# A nanobody against a Mycobacteriales DUF222 protein

The starting design is a nanobody whose CDR2 and CDR3 loops sit against the helices and connecting loop of a DUF222 domain-containing protein from Mycobacteriales, possibly just one domain of it.

Target: MTSDANTDRVGGEPRELLLRAIACITITRDRGGGGILSGKLPQELAEPFTRALMRIEAELLLHDADLFTATSGETRTQSERRADAFTAMILRLDD

Starting nanobody: QVQLVESGGGLVQAGDSLRLSCAASGRTFLIYDMGWFRQAPGKERERVASINLRRGTTDYADSVKGRFTISRDNAKRTLYLQMNTLKPEDTAVYYCAAATILNEIYWGQGTQVTVSS

Folding the sequences together gives this model.
């Protein structure tokens, strides 16, 4: 596995641009222990961020179409898949 | 990586109850769906019960509906299967399974349940 080249990109976009996009986001905790993510991305960060998120979402969708989602027999909704794609992006950036 | 460990299987008589447990460890925050499966000799593995951890919805195979109950203790990160009114046809190896948001599926090693008539 070629880690150096692959670690420079997440979701097909430069790692550094995605990290800068994440730096534009703030987290405000709510009373239920959850959080609200808010922020505004300039165009040069919004475009690569959106592309990376869409690509990761497509990866998850492809696997959802496989018939071994094992346990409940239900596929996740589009909004759930988008949220999972965001989590996946963060996990890959944290590598 | 997620690890699942089942316990609570054994030999019982028809009409008895058993409770299976599945302890989850590792990166458990990734799990969005869990379930119990079983496989009898010469048969394919079948889903017995499942729980969607986001919605809290449960689902059961027709053959166990009304007799089995799936539940989860979030504090202990443990999945349970309460099996009441056991029948010889419930005899199988029971497996715990978990699906992650990354489309990974993890399985336990299985626990034998044998119901004698």
């Amino acid at each position: 596995m070629t880690s150096d080249a692959n670690t420079d990109r997440v979701g097909g976009e430069p790692r550094e641009l995605l990290l800068r996009a994440i730096a534009c986001i703030t987290i405000t905790r709510d009373r239920g222990g959850g959080g609200i993510l808010s922020g505004k991305l300039p165009q040069e960060l919004a475009e690569p961020f959106t592309r990376a998120l869409m690509r990761i979402e497509a990866e998850l969708l492809l696997h959802d179409a496989d018939l071994f989602t094992a346990t409940s027999g239900e596929t996740r909704t589009q909004s759930e898949r988008r949220a999972d794609a965001f989590t996946a992006m963060i996990l890959r950036l944290d590598d | 990586q997620v690890q699942l460990v089942e316990s609570g299987g054994g030999l019982v008589q028809a009409g008895d109850s058993l409770r299976l447990s599945c302890a989850a460890s590792g990166r458990t925050f990734l799990i969005y769906d869990m379930g119990w499966f079983r496989q009898a000799p010469g048969k394919e593995r079948e889903r017995v019960a499942s729980i969607n951890l986001r919605r809290g919805t449960t689902d059961y195979a027709d053959s166990v509906k009304g007799r089995f109950t799936i539940s989860r203790d979030n504090a202990k990160r443990t999945l349970y299967l309460q099996m009441n009114t056991l029948k010889p046809e419930d005899t199988a190896v029971y497996y715990c399974a978990a699906a992650t948001i990354l489309n990974e599926i993890y399985w336990g090693q299985g626990t034998q349940v044998t119901v004698s008539s």

Numbering is sequential along each chain, not an antibody scheme. No experiments stand behind these structures or binding outcomes; all are predictions.

In CDR2, Arg54 forms salt bridges with target Glu80 and Asp84, and Arg55 with target Glu74 and Glu80. In CDR3, Ile101 rests on target Asp84 and Thr87, Leu102 covers target Ala88, and Asn103 hydrogen-bonds to target His63, Arg76 and the Leu60 backbone. Each step mutates the working design, the best nanobody so far.

## CDR1 and CDR2 along the target's loop

Step 1 is Asp33→His, at a CDR1 position with no stable target contact. If we introduce it, we see tighter predicted binding. His33 lies against target Phe68, while framework Phe37 and Trp107 pick up target Leu67. A ring probably suits this hydrophobic patch better than a carboxylate does. His33 enters the working design.

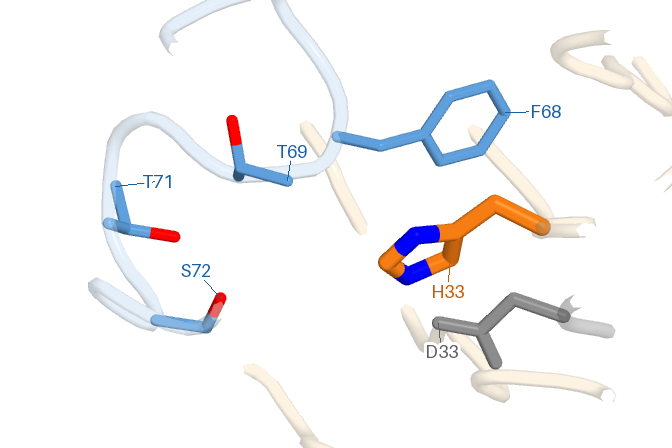
Asp33→His with target Phe68, Thr69, Thr71 and Ser72, showing the old side chain in gray, the new one in orange and target residues in blue. The close-ups each come from a single predicted structure, whose polar contacts are dashed; some don't hold up in repeat predictions, and the text doesn't count them.

Step 2, Tyr32→Asn, replaces a neighboring ring that only grazes target Asp64 and Arg76. The verdict is essentially unchanged predicted binding. Asn32 finds no lasting partner, so the tyrosine apparently adds little. Ties like this leave the working design as it is.

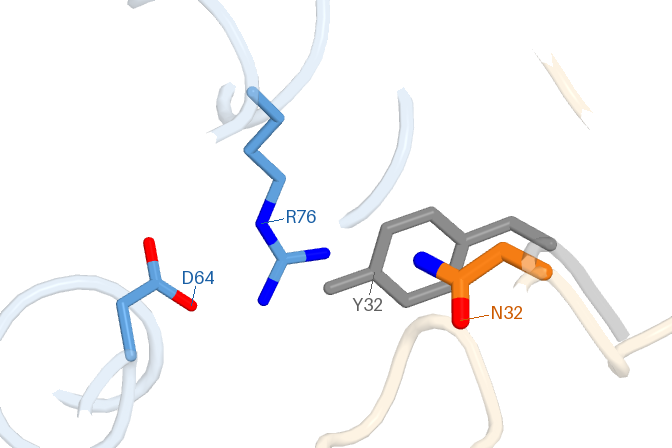
Tyr32→Asn with target Asp64 and Arg76.

Step 3 is Ser50→Tyr/Thr57→Asp/Ala97→Asn. In CDR2, Ser50 sits against target Phe68 and Thr57 hydrogen-bonds to target Glu74; CDR3's Ala97 skims that same Phe68. This mutant should bind less avidly than the working design. The pose shifts, Tyr50 moves onto target Glu74, and His33 and Phe37 lose their hydrophobic partners. Asp57 also puts a negative charge beside that glutamate. Repulsion and crowding are both plausible, but these mutations can't be judged separately.

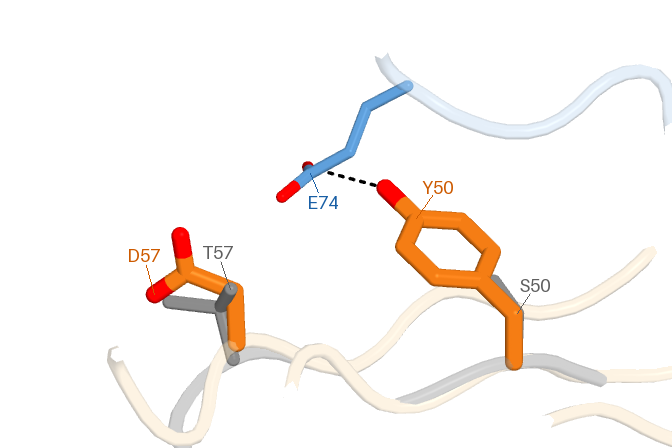
Ser50→Tyr/Thr57→Asp with target Glu74, the old binder overlaid on the new pose.

Step 4 is Asp59→Gly, where the CDR2 aspartate lightly touches target Thr71. With it, we see steady predicted binding. Gly59 makes no regular contact, suggesting this side chain is dispensable.

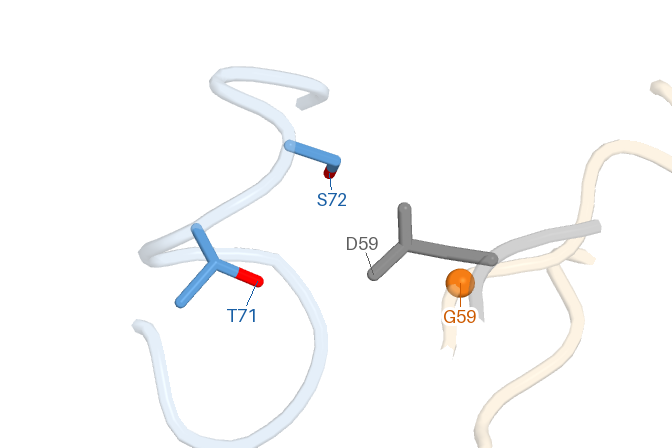
Asp59→Gly with target Thr71 and Ser72.

## CDR1 beside target Leu91

Step 5, Arg27→Gln, changes a CDR1 residue that just reaches target Leu91. The computed verdict is about the same binding. Gln27 lets go of the target, and the glancing contact seems not to be missed.

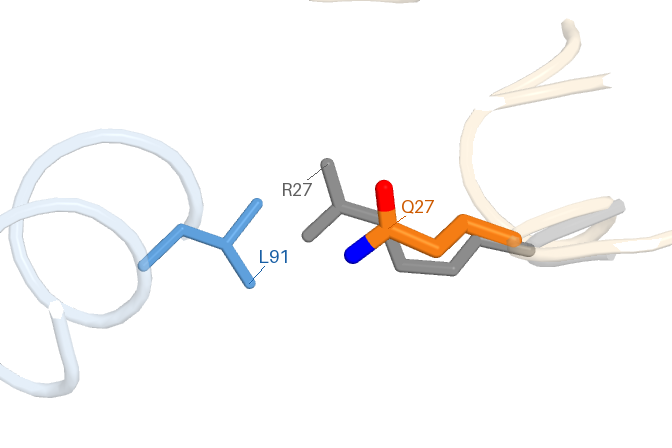
Arg27→Gln with target Leu91.

Step 6 is Leu30→Ala, also in CDR1, where the leucine nestles against target Leu91. The mutant should bind less avidly, so Leu30 stays. Ala30 has no stable contact. Binder Arg27 and Phe29 move onto target Leu91, and Arg27 pairs with target Asp95, but that apparently doesn't replace the hydrophobic fit between the leucines.

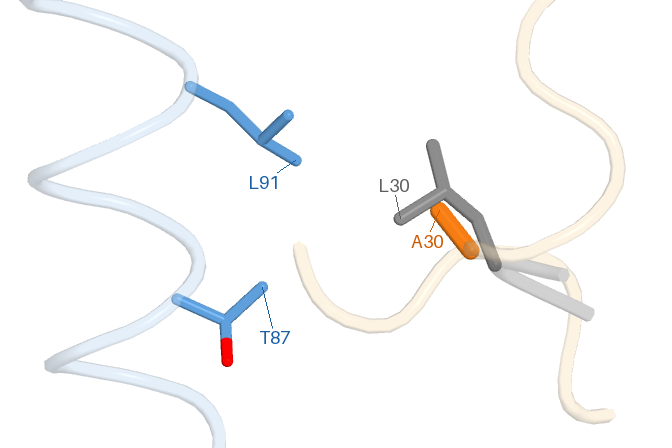
Leu30→Ala with target Thr87 and Leu91.

## Around target Phe68 and Glu74

Step 7 is Met34→Phe, at a CDR1 position on the fringe of target Phe68. If we introduce it, modelled binding holds steady. Phe34 is just as marginal, probably because this side chain mainly serves the nanobody's core.

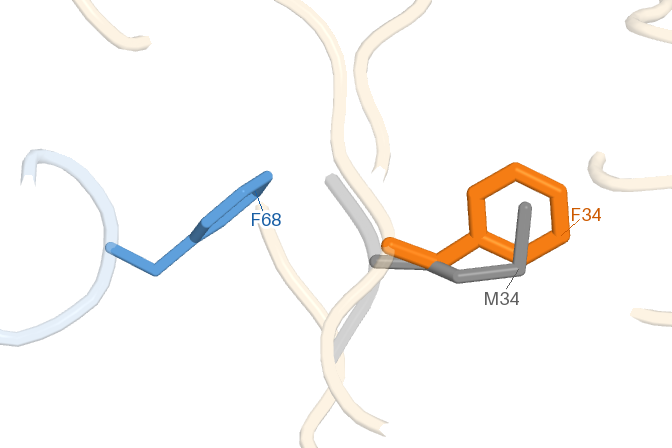
Met34→Phe with target Phe68.

Step 8, Ala98→Ile, enlarges a CDR3 residue that brushes target Phe68. The verdict is no real change in predicted binding. Ile98 still only brushes the ring, so the extra bulk seems to bury little target surface.

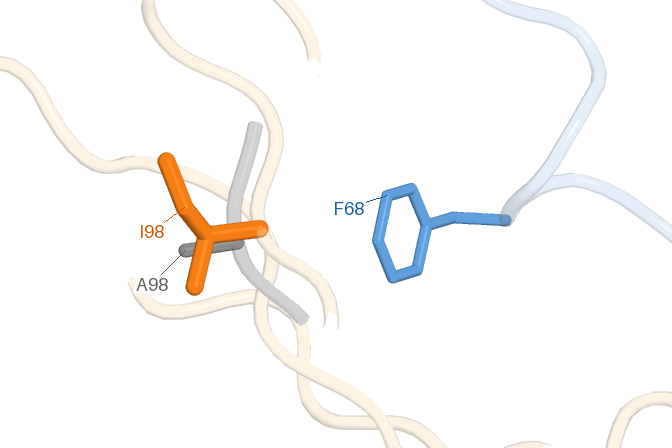
Ala98→Ile with target Phe68.

Step 9 is His33→Phe/Thr100→Ser/Leu102→Met. His33 rests on target Phe68, CDR3's Thr100 has no stable contact, and Leu102 covers target Ala88. This mutant should bind much as the working design does. Phe33 keeps target Phe68 and adds Glu74, Ser100 stays free, and Met102 covers the same alanine. Framework Arg47 loses its hydrogen bond to target Thr71. Either ring seems workable at position 33, though effects could be cancelling.

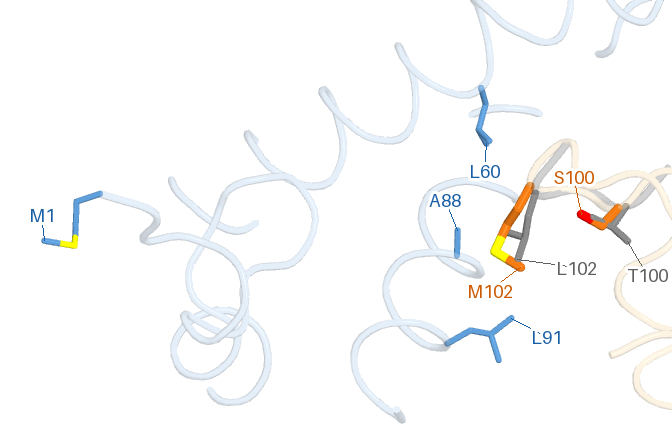
Leu102→Met/Thr100→Ser with target Met1, Leu60, Ala88 and Leu91.

Step 10 is Asn52→Thr, where the CDR2 asparagine leans on target Glu74. Making the swap, we see roughly level predicted binding. Thr52 only grazes target Glu74 and Thr75, and binder Arg47 and Thr57 lose hydrogen bonds. New packing of Tyr32 and His33 on target Thr75 may compensate.

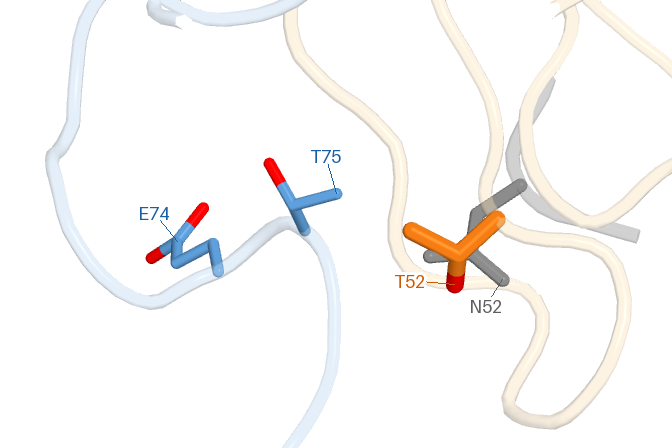
Asn52→Thr with target Glu74 and Thr75.

Step 11, Thr57→Arg, replaces a hydrogen-bond partner of target Glu74. The computed verdict is essentially unchanged binding. Arg57 lies against the glutamate without forming a salt bridge, a reminder that nearby opposite charges don't automatically pair.

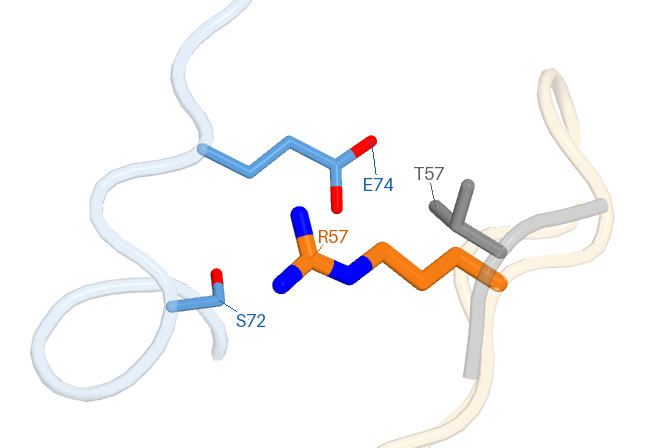
Thr57→Arg with target Ser72 and Glu74.

## CDR3 and the surface around target Asp64

Step 12 is Tyr32→Arg/Ala99→Lys/Leu102→Met. Tyr32 grazes target Asp64 and Arg76, while in CDR3 Ala99 sits on target Phe68 and Leu102 on target Ala88. This mutant should bind more avidly, and it becomes the working design.

Arg32 forms a salt bridge with target Asp64, despite lying against the like-charged target Arg76. Lys99 pairs with target Asp66, hydrogen-bonds to the target backbone at His63 and Asp64, and keeps the Phe68 contact. Met102 stays on target Ala88, while Trp107 leaves target Leu67. Positive charge plausibly suits this acidic stretch, but the step can't assign credit to one mutation.

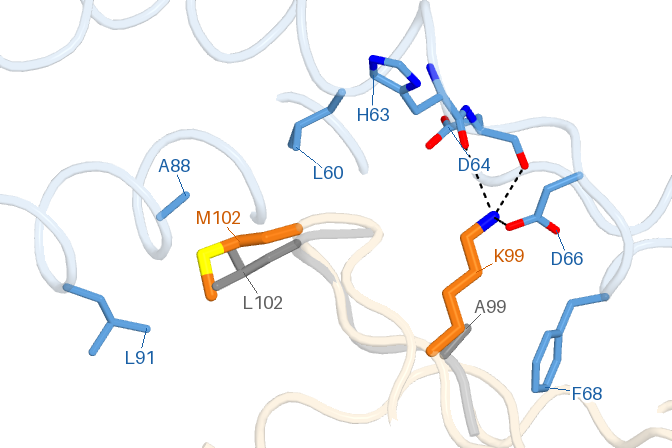
Ala99→Lys/Leu102→Met with target Leu60, His63, Asp64, Asp66, Phe68, Ala88 and Leu91.

Step 13 is the reversion Met102→Leu, over target Ala88. If we introduce it, we see steady predicted binding. Leucine makes the same contact, so methionine is unlikely to explain the previous gain. The working design keeps Met102.

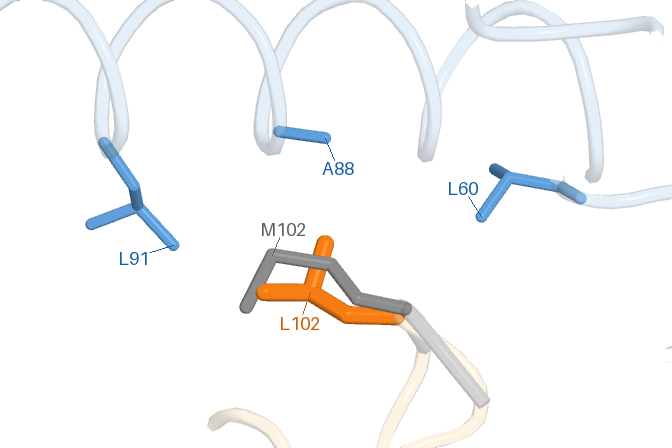
Met102→Leu with target Leu60, Ala88 and Leu91.

Step 14 is Gly35→Tyr/Asn52→Ile/Asn103→Ile. Gly35, in CDR1, skims target Phe68, and Asn52 hydrogen-bonds to target Glu74. Asn103 now bonds to target Asp64 and the target backbone at Leu60 and His63. The verdict is greatly reduced predicted binding. No reliable pose emerges, so there are no new contacts to interpret. Isoleucine side chains can't make those hydrogen bonds, and tyrosine may not fit at 35, but both explanations are conjecture.

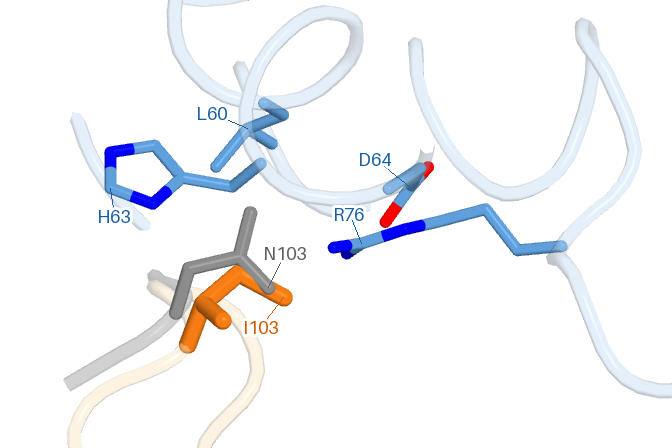
Asn103→Ile with target Leu60, His63, Asp64 and Arg76.

Step 15 is Arg27→Tyr/Ala97→Leu/Asn103→Trp. Arg27 currently pairs with target Asp95, Ala97 rests on target Phe68, and Asn103 holds the same hydrogen bonds. This mutant should bind far less avidly. Tyr27 merely brushes target Asp94, Leu97 has no stable partner, and Trp103 lies on target His63 and Asp64 without hydrogen bonding. His33 and Phe37 also come off target Phe68. Losing Asn103 is a likely contributor, though it is not isolated.

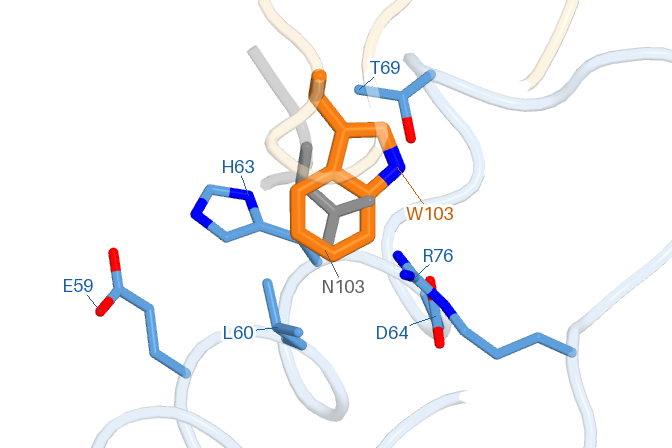
Asn103→Trp with target Glu59, Leu60, His63, Asp64, Thr69 and Arg76.

Step 16 is the reversion Lys99→Ala, removing a side chain that pairs with target Asp66, bonds to the nearby backbone and touches target Phe68. With it, we see tighter predicted binding, and the working design takes Ala99.

Alanine keeps the Phe68 contact, binder Arg32 switches from target Asp64 to Asp66, and Ser50 settles on target Phe68. Perhaps the lysine competes with Arg32 or costs too much to bury, despite its many contacts. Taken together, the two reversions point to Arg32 as the useful part of step 12.

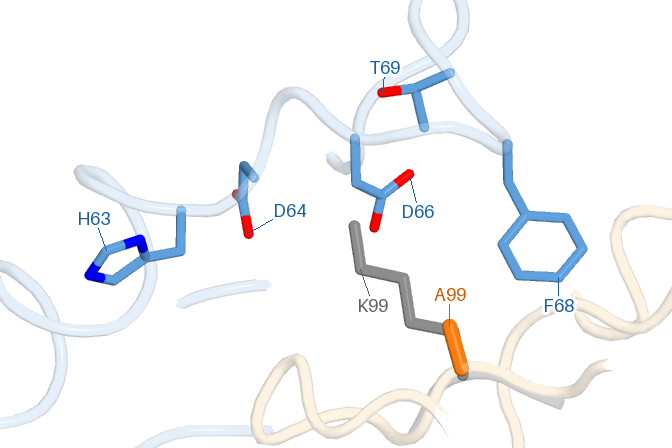
Lys99→Ala with target His63, Asp64, Asp66, Phe68 and Thr69.

## Binder positions 35 and 52 against the target's loop

Step 17 is Gly35→Trp/Asn52→His/Asp59→Ala. All touch the target lightly: Gly35 at Phe68, Asn52 at Glu74, and Asp59 at Thr71 and Ser72. The verdict is sharply reduced predicted binding. In a shifted pose, Trp35 meets target Thr71, His52 hydrogen-bonds to target Glu80, and Ala59 is free. Arg32 swings back to target Asp64, and His33 and Phe37 lose target Phe68 and Leu67. Since positions 52 and 59 each tolerate another substitution, bulk at 35 is the leading suspect.

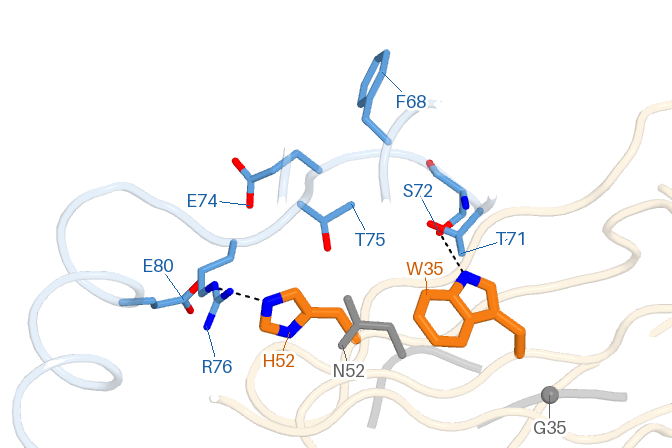
Gly35→Trp/Asn52→His with target Phe68, Thr71, Ser72, Glu74, Thr75, Arg76 and Glu80.

Step 18 is Gly35→Ile/Asn52→Glu/Thr57→Ile. Gly35 and Asn52 start with those same light contacts, and Thr57 hydrogen-bonds to target Glu74. This mutant should bind much less avidly. The pose again shifts, with the same losses at Arg32, His33 and Phe37. Ile35 grazes target Ala70, Ile57 gives up the hydrogen bond, and Glu52 presses its negative charge against target Glu74. Crowding and repulsion may both contribute.

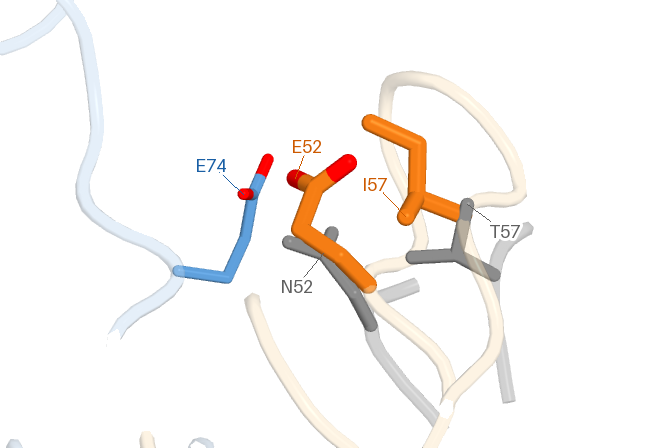
Asn52→Glu/Thr57→Ile with target Glu74.

## The resulting interface

The best design overall comes from step 16 and differs from the start by Tyr32→Arg/Asp33→His/Leu102→Met. It is predicted to bind far better than the start, with moderate confidence in the modelled interface.

Final nanobody: QVQLVESGGGLVQAGDSLRLSCAASGRTFLIRHMGWFRQAPGKERERVASINLRRGTTDYADSVKGRFTISRDNAKRTLYLQMNTLKPEDTAVYYCAAATIMNEIYWGQGTQVTVSS

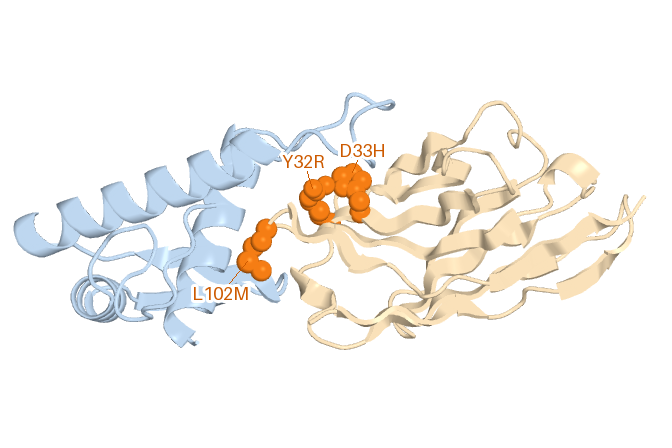
The whole final complex, with the target in pale blue, the binder in pale orange and side chains that differ from the start as orange spheres.

## What this target wants

The predictions favor close packing around target Leu67 and Phe68: a ring at binder position 33, alanine rather than lysine at 99, and support from Phe37, Ser50, Ile105 and Trp107. Along the target's final helix, they favor leucine at binder position 30 against Leu91, and accept leucine or methionine at 102 over Ala88.

The acidic surface appears to want well-placed arginines, with binder Arg32 at target Asp66, and Arg54 and Arg55 at target Glu74, Glu80 and Asp84. The latter pair and Ile101 are never mutated, so their importance is inferred from contacts alone. A small hydrogen-bonding side chain like Asn103 seems to suit the site by target His63.

The predictions argue against trimming Leu30 or adding acids beside target Glu74, and against replacing Gly35 or Asn103 with larger hydrophobic residues. All but the Leu30 warning rest on combined mutations, so treat them as likely hazards.